The target is a DNA-binding protein from Eubacteriales, or possibly one domain of it: MSKSEKLPENIKPEMIGEKRYVRISEGARRYSVSPNTFRMMAAEAHAIIHVRRIVLIDTKMIDEYLEAFREE

The starting binder is an antibody Fv: VH: QVQLVQSGAEVKKPGASVKVSCKASGYSLRYSVFSWVRQAPGQGIEWMGWINLLDGLTNYAQKVQGRVTMTTDRSTSTAYMDLRSLRSDDTAVYYCARSKGAYLFGELVIIPISVWGQGTTVTVSS VL: DVVMTQSPLSLPVTLGQPASISCRSSQSLLDSDGDNLLNWFQQRPGQSPRRLIYKASNRSSGVPDRFSGSGSGTDFTLKISRVEAEDVGFYYCMQDFDYRYTFGGGTKVEIK

Predicted structure:
């Protein structure tokens, strides 16, 4: 069995998974686009959150935005 | 799965107005573009225009430009088509249809129409 | 606006036999990505339209494989390999090349 070990009880999936809120550079890497493109996508998706001097991107909004381009 | 439910049949006199509603239900509705078409008895399909749900951007067919106003209510995912100064040749079944659409690099990109409402019969007679 | 011309206007067919519907556009529907932006819709008696084909040759989900689309540029064809009773109704082509959609005049398919 390639996974005979289970995750420790004190580690939750989101602790080893991807964060919902990311900086521009991290989001650009995760979504395989340039930082400039990711910033434009974040603006179009209304995903930009300003907390004082910090800019965070809500990736749930990014994912919803990208689904609009999925052909059916 | 998206479904479109339209308001009921209308009977109007010439010169009046009609407002047809189209409520979308399902998931992933934020990025919707609603098209309106009509079909006169025994005739083909005529496109009237579309409206983008998120920002209200419209594109109207030339034949109805000036008589039609399309609006949306984002909170209920509902589109409206208001046709004014009705004439007898406006008698038709009116359909709404939904496409996915979102801005990419400042331009609205619209995926082909995939879902249709059940139709609303509008009869204009004296 | 782009003019769409369908032929024939009426198409009586025998059950189990093939049917073919032609659609011609007043300008090329081939976009820069190599896609032909032409759709086919079916409207059964008393029903709303249902999309059969998009981008000239792609069947929509749930559409039987007896329906096929072909063509490029300005000339397009919808084929039904073996007509069934449920295929009676009107068929329309529609272009979405410029987001100012226009429909062909329609073709009535009926069993003779």
């Amino acid at each position: 069995m390639s996974k005979s070990e289970k995750l420790p009880e004190n580690i939750k999936p989101e602790m080893i998974g991807e964060k919902r809120y990311v900086r521009i550079s991290e989001g650009a890497r995760r979504y395989s686009v340039s930082p400039n493109t990711f910033r434009m996508m974040a603006a179009e998706a209304h995903a930009i959150i300003h907390v004082r001097r910090i800019v965070l991107i809500d990736t749930k909004m990014i994912d919803e935005y990208l689904e609009a381009f999925r052909e059916e | 799965q998206v479904q479109l439910v339209q308001s009921g049949a209308e009977v109007k006199k010439p010169g009046a107005s009609v407002k047809v509603s189209c409520k979308a239900s399902g998931y992933s509705l934020r990025y919707s573009v609603f098209s309106w078409v009509r079909q006169a008895p025994g005739q083909g399909i005529e496109w009237m225009g579309w409206i983008n749900l998120l920002d209200g951007l419209t594109n109207y067919a030339q034949k109805v430009q000036g008589r039609v106003t399309m609006t949306t209510d984002r909170s209920t995912s509902t589109a409206y088509m208001d046709l004014r100064s009705l004439r007898s040749d406006d008698t038709a079944v009116y359909y709404c249809a939904r496409s996915k659409g979102a801005y990419l690099f400042g331009e609205l990109v619209i995926i082909p129409i995939s879902v249709w409402g059940q139709g609303t019969t509008v009869t204009v007679s004296s | 606006d782009v003019v769409m011309t369908q032929s024939p206007l009426s198409l009586p067919v025998t059950l189990g036999q093939p049917a073919s519907i032609s659609c011609r556009s007043s300008q090329s529907l081939l976009d820069s990505d190599g896609d032909n932006l032409l759709n086919w819709f079916q409207q059964r008696p008393g029903q709303s339209p249902r999309r059969l084909i998009y981008k000239a040759s792609n069947r929509s989900s749930g559409v039987p494989d007896r329906f096929s689309g072909s063509g490029s540029g300005t000339d397009f064809t919808l084929k039904i390999s073996r007509v069934e009773a449920e295929d009676v109704g009107f068929y329309y082509c529609m272009q979405d090349f410029d987001y100012r959609y226009t429909f062909g005049g329609g073709t009535k398919v009926e069993i003779k």

The site spans helical residues N36, T37, M40, E44, A45, E64, Y65, E67, A68 and F69, and the loop residues R70, E71 and E72. Target residues carry no prefix, while H: and L: mark the binder's heavy and light chains, each numbered sequentially. All structures and binding effects here are computed predictions, not laboratory measurements. Each mutant is built on and compared with the current lead, initially the starting binder.

What happens when H:Y31F in CDR-H1, H:F105Y in CDR-H3 and L:K55W in CDR-L2 are combined? The mutant is computed to be unfavorable. H:F31 keeps the packing on E64, Y65 and A68 and adds A45, but H:Y105 loses T37, and L:W55 merely rests against E71, where lysine formed a salt bridge. Losing that charge pair may matter, though the edits cannot be separated.

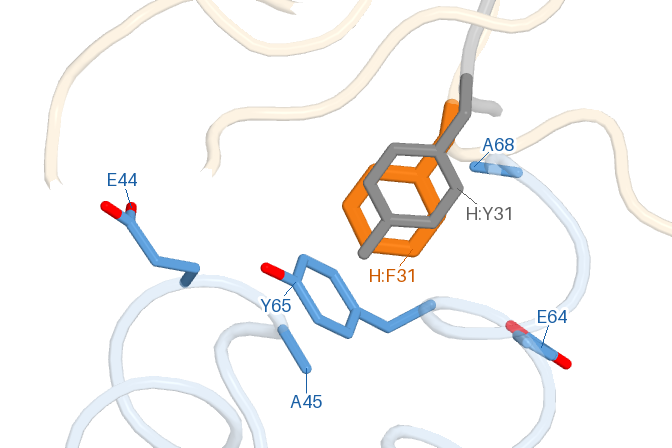
H:Y31F is shown near E64, Y65 and A68, with the old side chain gray, the new one orange and target residues blue, as in all close-ups. Dashes in these pictures mark polar contacts in a single prediction; the description keeps to bonds found in a majority of the models.

How does H:A102I in CDR-H3 fare? It is computed to be strongly unfavorable. Alanine sits against Y65 and F69, whereas with isoleucine the binder has no reliable placement. The branched side chain is probably too bulky for this space.

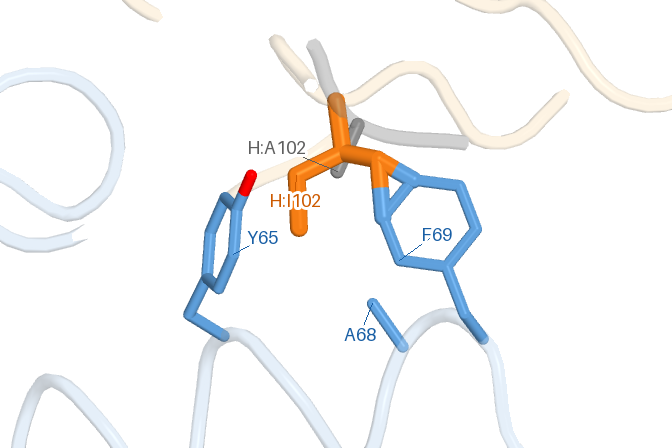
H:A102I is shown with Y65, A68 and F69.

What does H:F105L do? Its computed effect is about neutral, so the current lead stays. Phenylalanine touches T37 and M40; leucine keeps M40, loses T37 and makes a backbone hydrogen bond to E44. An aromatic ring appears dispensable here.

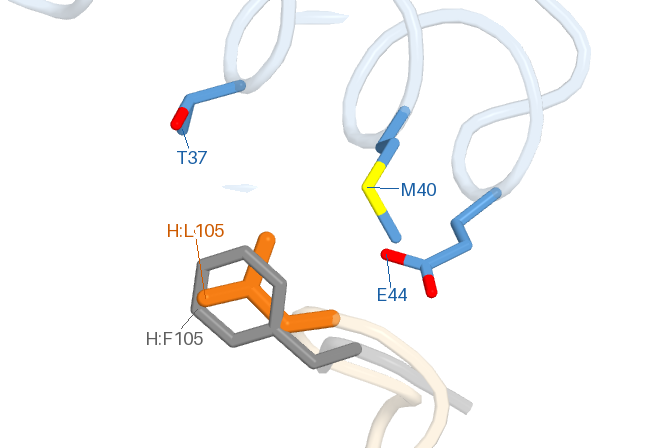
H:F105L is shown with T37, M40 and E44.

What about the charge reversal H:E107K in CDR-H3? This edit is computed to be favorable and enters the current lead. Neither side chain touches the target consistently, so contacts do not explain the gain. Longer-range attraction to the glutamate-rich site is one possibility.

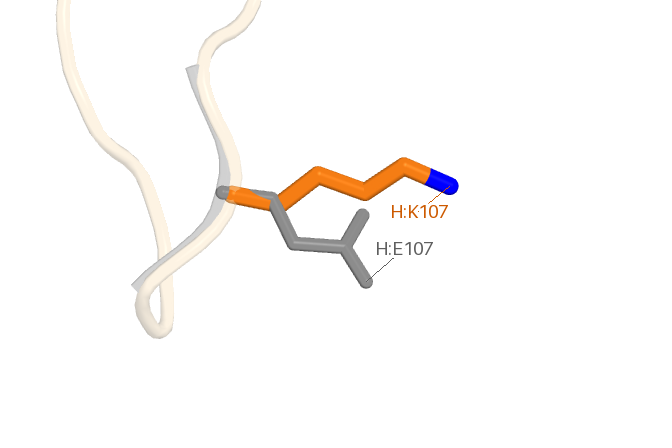
H:E107K is shown with no target residue close enough to draw.

How do H:R98F, H:G101A and H:S114R, all in CDR-H3, work together? The combination is computed to be highly unfavorable. H:R114 turns a hydrogen bond with E72 into a salt bridge, position H:98 loses its faint contact with E72, and H:101 still only grazes A68. Meanwhile, H:R30 loses its packing on E64, H:K100 its bond to the R70 backbone, and H:I111 its contact with F69. A new salt bridge evidently does not guarantee a better interface.

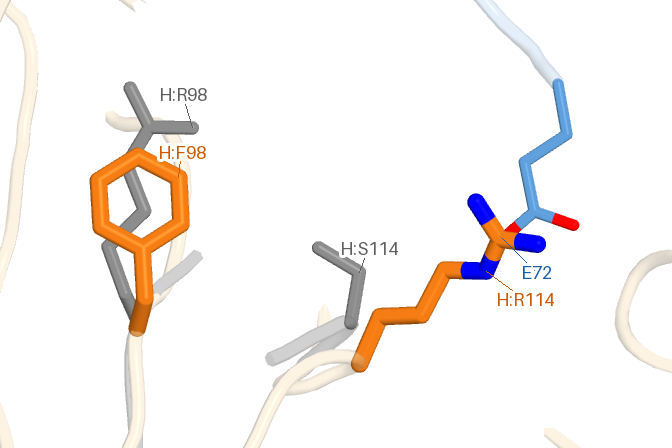
H:S114R and H:R98F are shown with E72.

And if H:G101A is joined by H:R30K in CDR-H1 and H:L104F in CDR-H3? This set is computed to be favorable, and all three edits are carried forward. H:F104 reaches M40 as well as the F69 that leucine touched, plausibly covering more hydrophobic surface. H:K30 gives up arginine's hydrogen bond to the target's histidine 46 and only brushes A45, M61 and E64, while H:A101 barely meets A68. No single edit can take the credit.

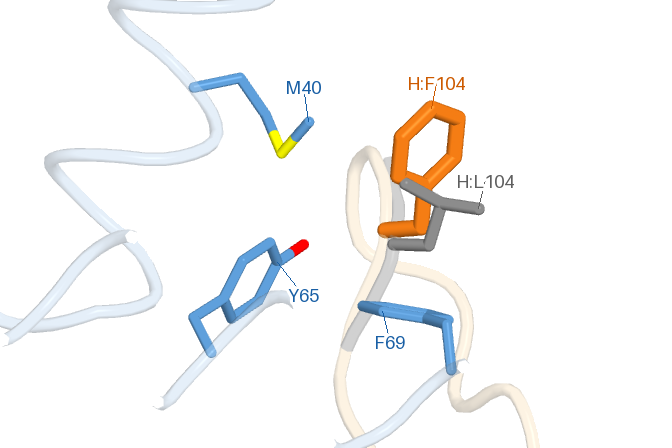
H:L104F is shown with M40, Y65 and F69.

What follows from H:Y31F together with H:Y103N in CDR-H3 and L:S61N in CDR-L2? The result is computed to be unfavorable. Both heavy-chain positions keep their partners, with H:N103 still against E44 and bonded through its backbone to Y65. L:N61 gains a hydrogen bond to the E72 backbone, but L:R51 loses one, and H:K100 stops packing on E72. These exchanges reveal no clear cause.

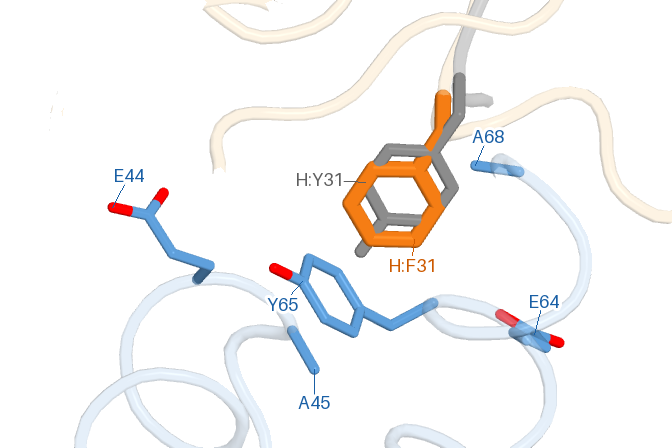
H:Y31F is shown near E64, Y65 and A68.

How does the polar edit H:A102N compare? It is computed to be very unfavorable. Asparagine retains alanine's contacts with Y65 and F69, adds A68 and donates a hydrogen bond to the Y65 backbone. Taken with the isoleucine result, this suggests that small size matters more here than extra contacts.

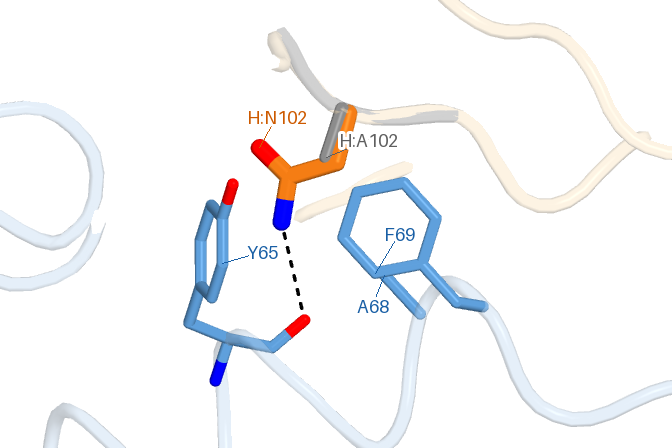
H:A102N is shown with Y65, A68 and F69.

What is the effect of H:K100H in CDR-H3? The swap is computed to be sharply unfavorable. Lysine bonds to the backbones of E67 and R70, packs on A68 and forms a salt bridge with E72. Histidine keeps only E67 and A68. Shorter and mostly uncharged, it probably cannot replace a long, positive side chain among the carbonyls at this helix end.

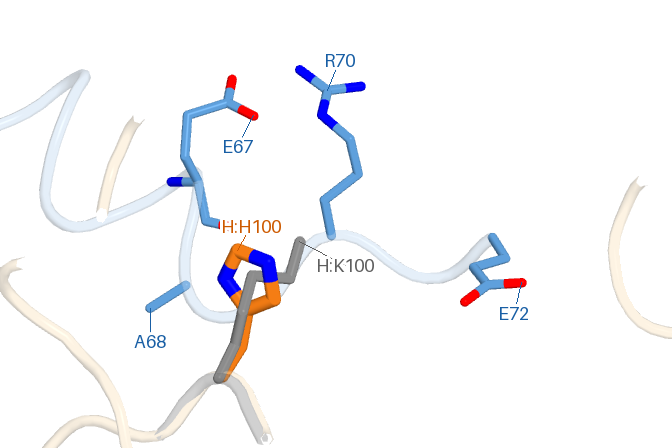
H:K100H is shown with E67, A68, R70 and E72.

What does histidine do in the light chain, as L:K55H? Here it is computed to be unfavorable. The salt bridge to E71 dwindles to a faint touch. Since tryptophan also lost that bridge, E71 seems to prefer a positively charged partner.

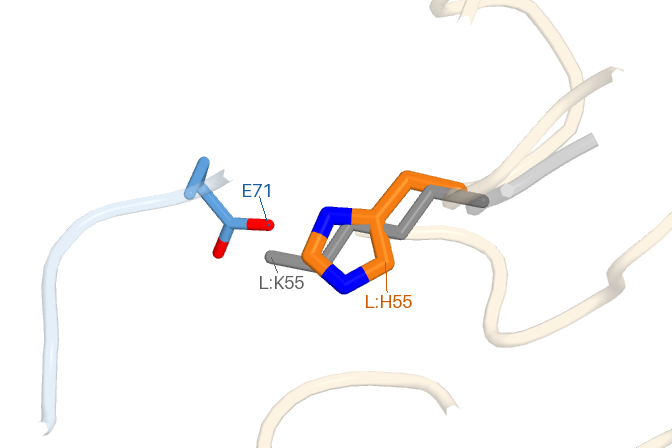
L:K55H is shown with E71.

Does H:I111L in CDR-H3 make a difference? Computed to be favorable, it joins the current lead. Both isomers lie against F69, so the contacts leave the gain unexplained. Moving the branch away from the backbone may suit the loop's shape.

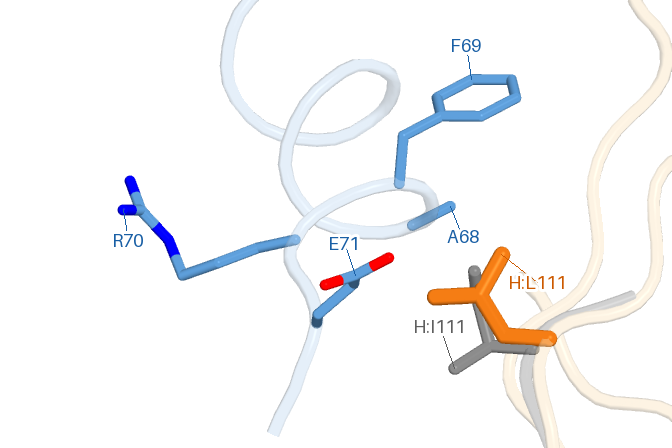
H:I111L is shown near A68, F69 and E71.

What comes of combining H:K30T, H:A102I and H:F104L? This mutant is computed to be severely unfavorable. In the current lead, H:K30 now forms a salt bridge with E64, H:A102 meets Y65 and F69, and H:F104 covers M40 and F69. The mutant cannot be placed with confidence. H:A102I did the same alone, so little can be learned about its companions.

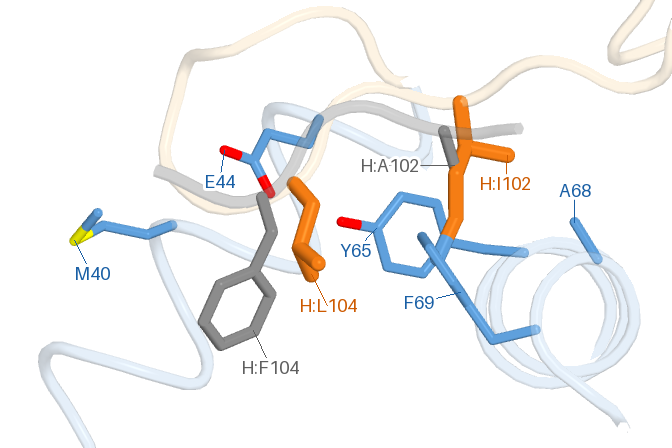
H:A102I and H:F104L are shown near M40, Y65 and F69.

How do the larger aromatics H:Y31W, H:F105Y and the framework edit L:Y54W perform? Together they are computed to be unfavorable. H:Y105 adds hydrogen bonds to T37, and L:W54 packs on E71 as tyrosine did. However, H:W31 trades E64 for A45, and H:K30 loses its salt bridge with E64. The weaker hold on that glutamate may outweigh the new bonds.

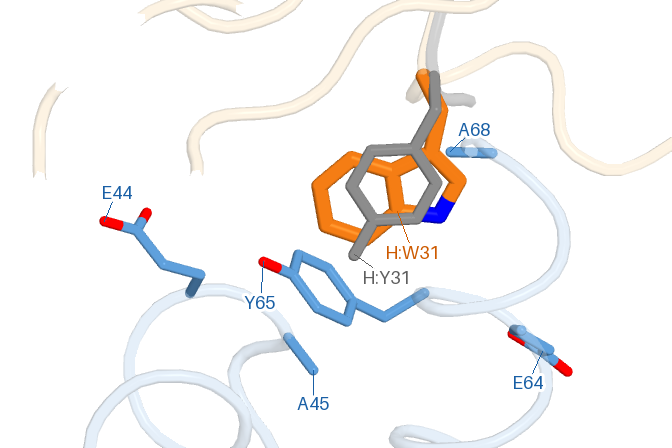
H:Y31W is shown near A45, E64, Y65 and A68.

What if H:F105D is made alone? Aspartate is computed to be unfavorable. Packing on T37 and M40 gives way to marginal contact with M40 and E44. Given that leucine was tolerated, the likely problems are lost hydrophobic cover and a negative charge near E44.

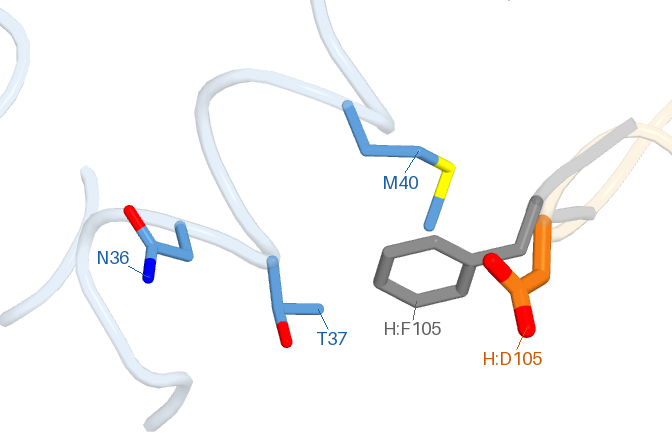
H:F105D is shown with N36, T37 and M40.

Where do H:Y103W, H:F104M and L:Y54L take the design? Their joint effect is computed to be markedly unfavorable. H:W103 preserves tyrosine's contacts with E44 and Y65. H:M104 keeps F69 but exchanges M40 for Y65, and L:L54 loses steady contact with E71. Either loss could contribute, as could the bulk of tryptophan.

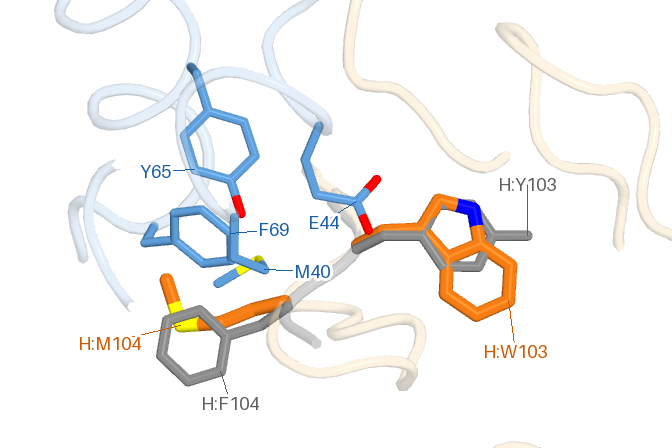
H:F104M and H:Y103W are shown with M40, E44, Y65 and F69.

How does H:L111Q turn out? It is computed to be roughly neutral and is not adopted. Glutamine only skims A68 and F69, where leucine packed on F69, while L:R51 gains a salt bridge with E72. That bridge may compensate, or close packing here may be inessential.

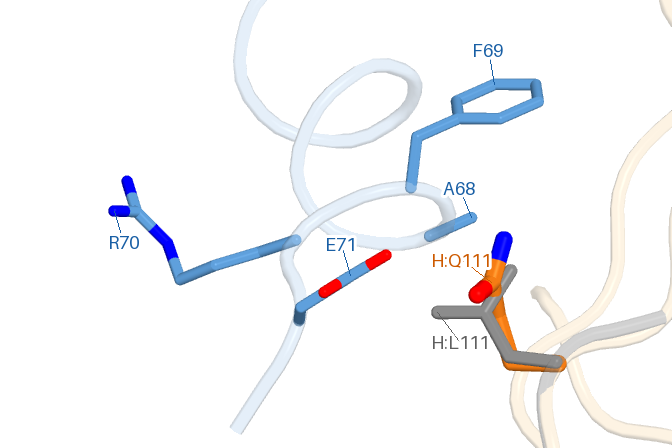
H:L111Q is shown near A68, F69 and E71.

The best design overall carries H:R30K, H:G101A, H:L104F, H:E107K and H:I111L. It is computed to be far more favorable than the start, and its interface is predicted with confidence.

Its sequence is: VH: QVQLVQSGAEVKKPGASVKVSCKASGYSLKYSVFSWVRQAPGQGIEWMGWINLLDGLTNYAQKVQGRVTMTTDRSTSTAYMDLRSLRSDDTAVYYCARSKAAYFFGKLVILPISVWGQGTTVTVSS VL: DVVMTQSPLSLPVTLGQPASISCRSSQSLLDSDGDNLLNWFQQRPGQSPRRLIYKASNRSSGVPDRFSGSGSGTDFTLKISRVEAEDVGFYYCMQDFDYRYTFGGGTKVEIK

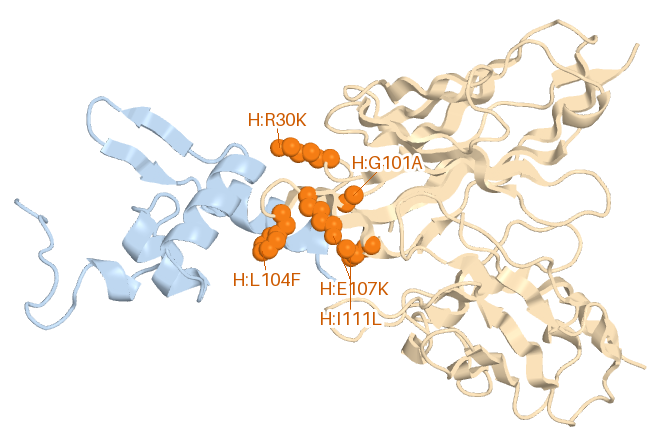
The whole final complex is shown with the target pale blue, the binder pale orange and side chains that differ from the start as orange spheres.

The predictions favor a binder that covers the target's hydrophobic patch and surrounds it with positive charge. CDR-H3 supplies most of the cover: small H:A102 against Y65 and F69, H:F104 across M40 and F69, and H:V109 and H:L111 on F69, although H:111 tolerates glutamine. At H:105, phenylalanine or leucine suits M40. Tyrosines sit at H:31 against E64, Y65 and A68, at H:103 against E44 and at L:54 against E71, but their replacements were tested only in combinations.

Lysine is favored at H:100 for the backbones of E67 and R70, at L:55 for E71, and at H:107 despite having no steady contact. The best design also pairs H:K30 with E64. The predictions argue against enlarging H:102, putting an acid at H:105 or H:107, and replacing H:K100 or L:K55 with histidine. They also caution against judging an edit by its new bonds without checking what its neighbors lose.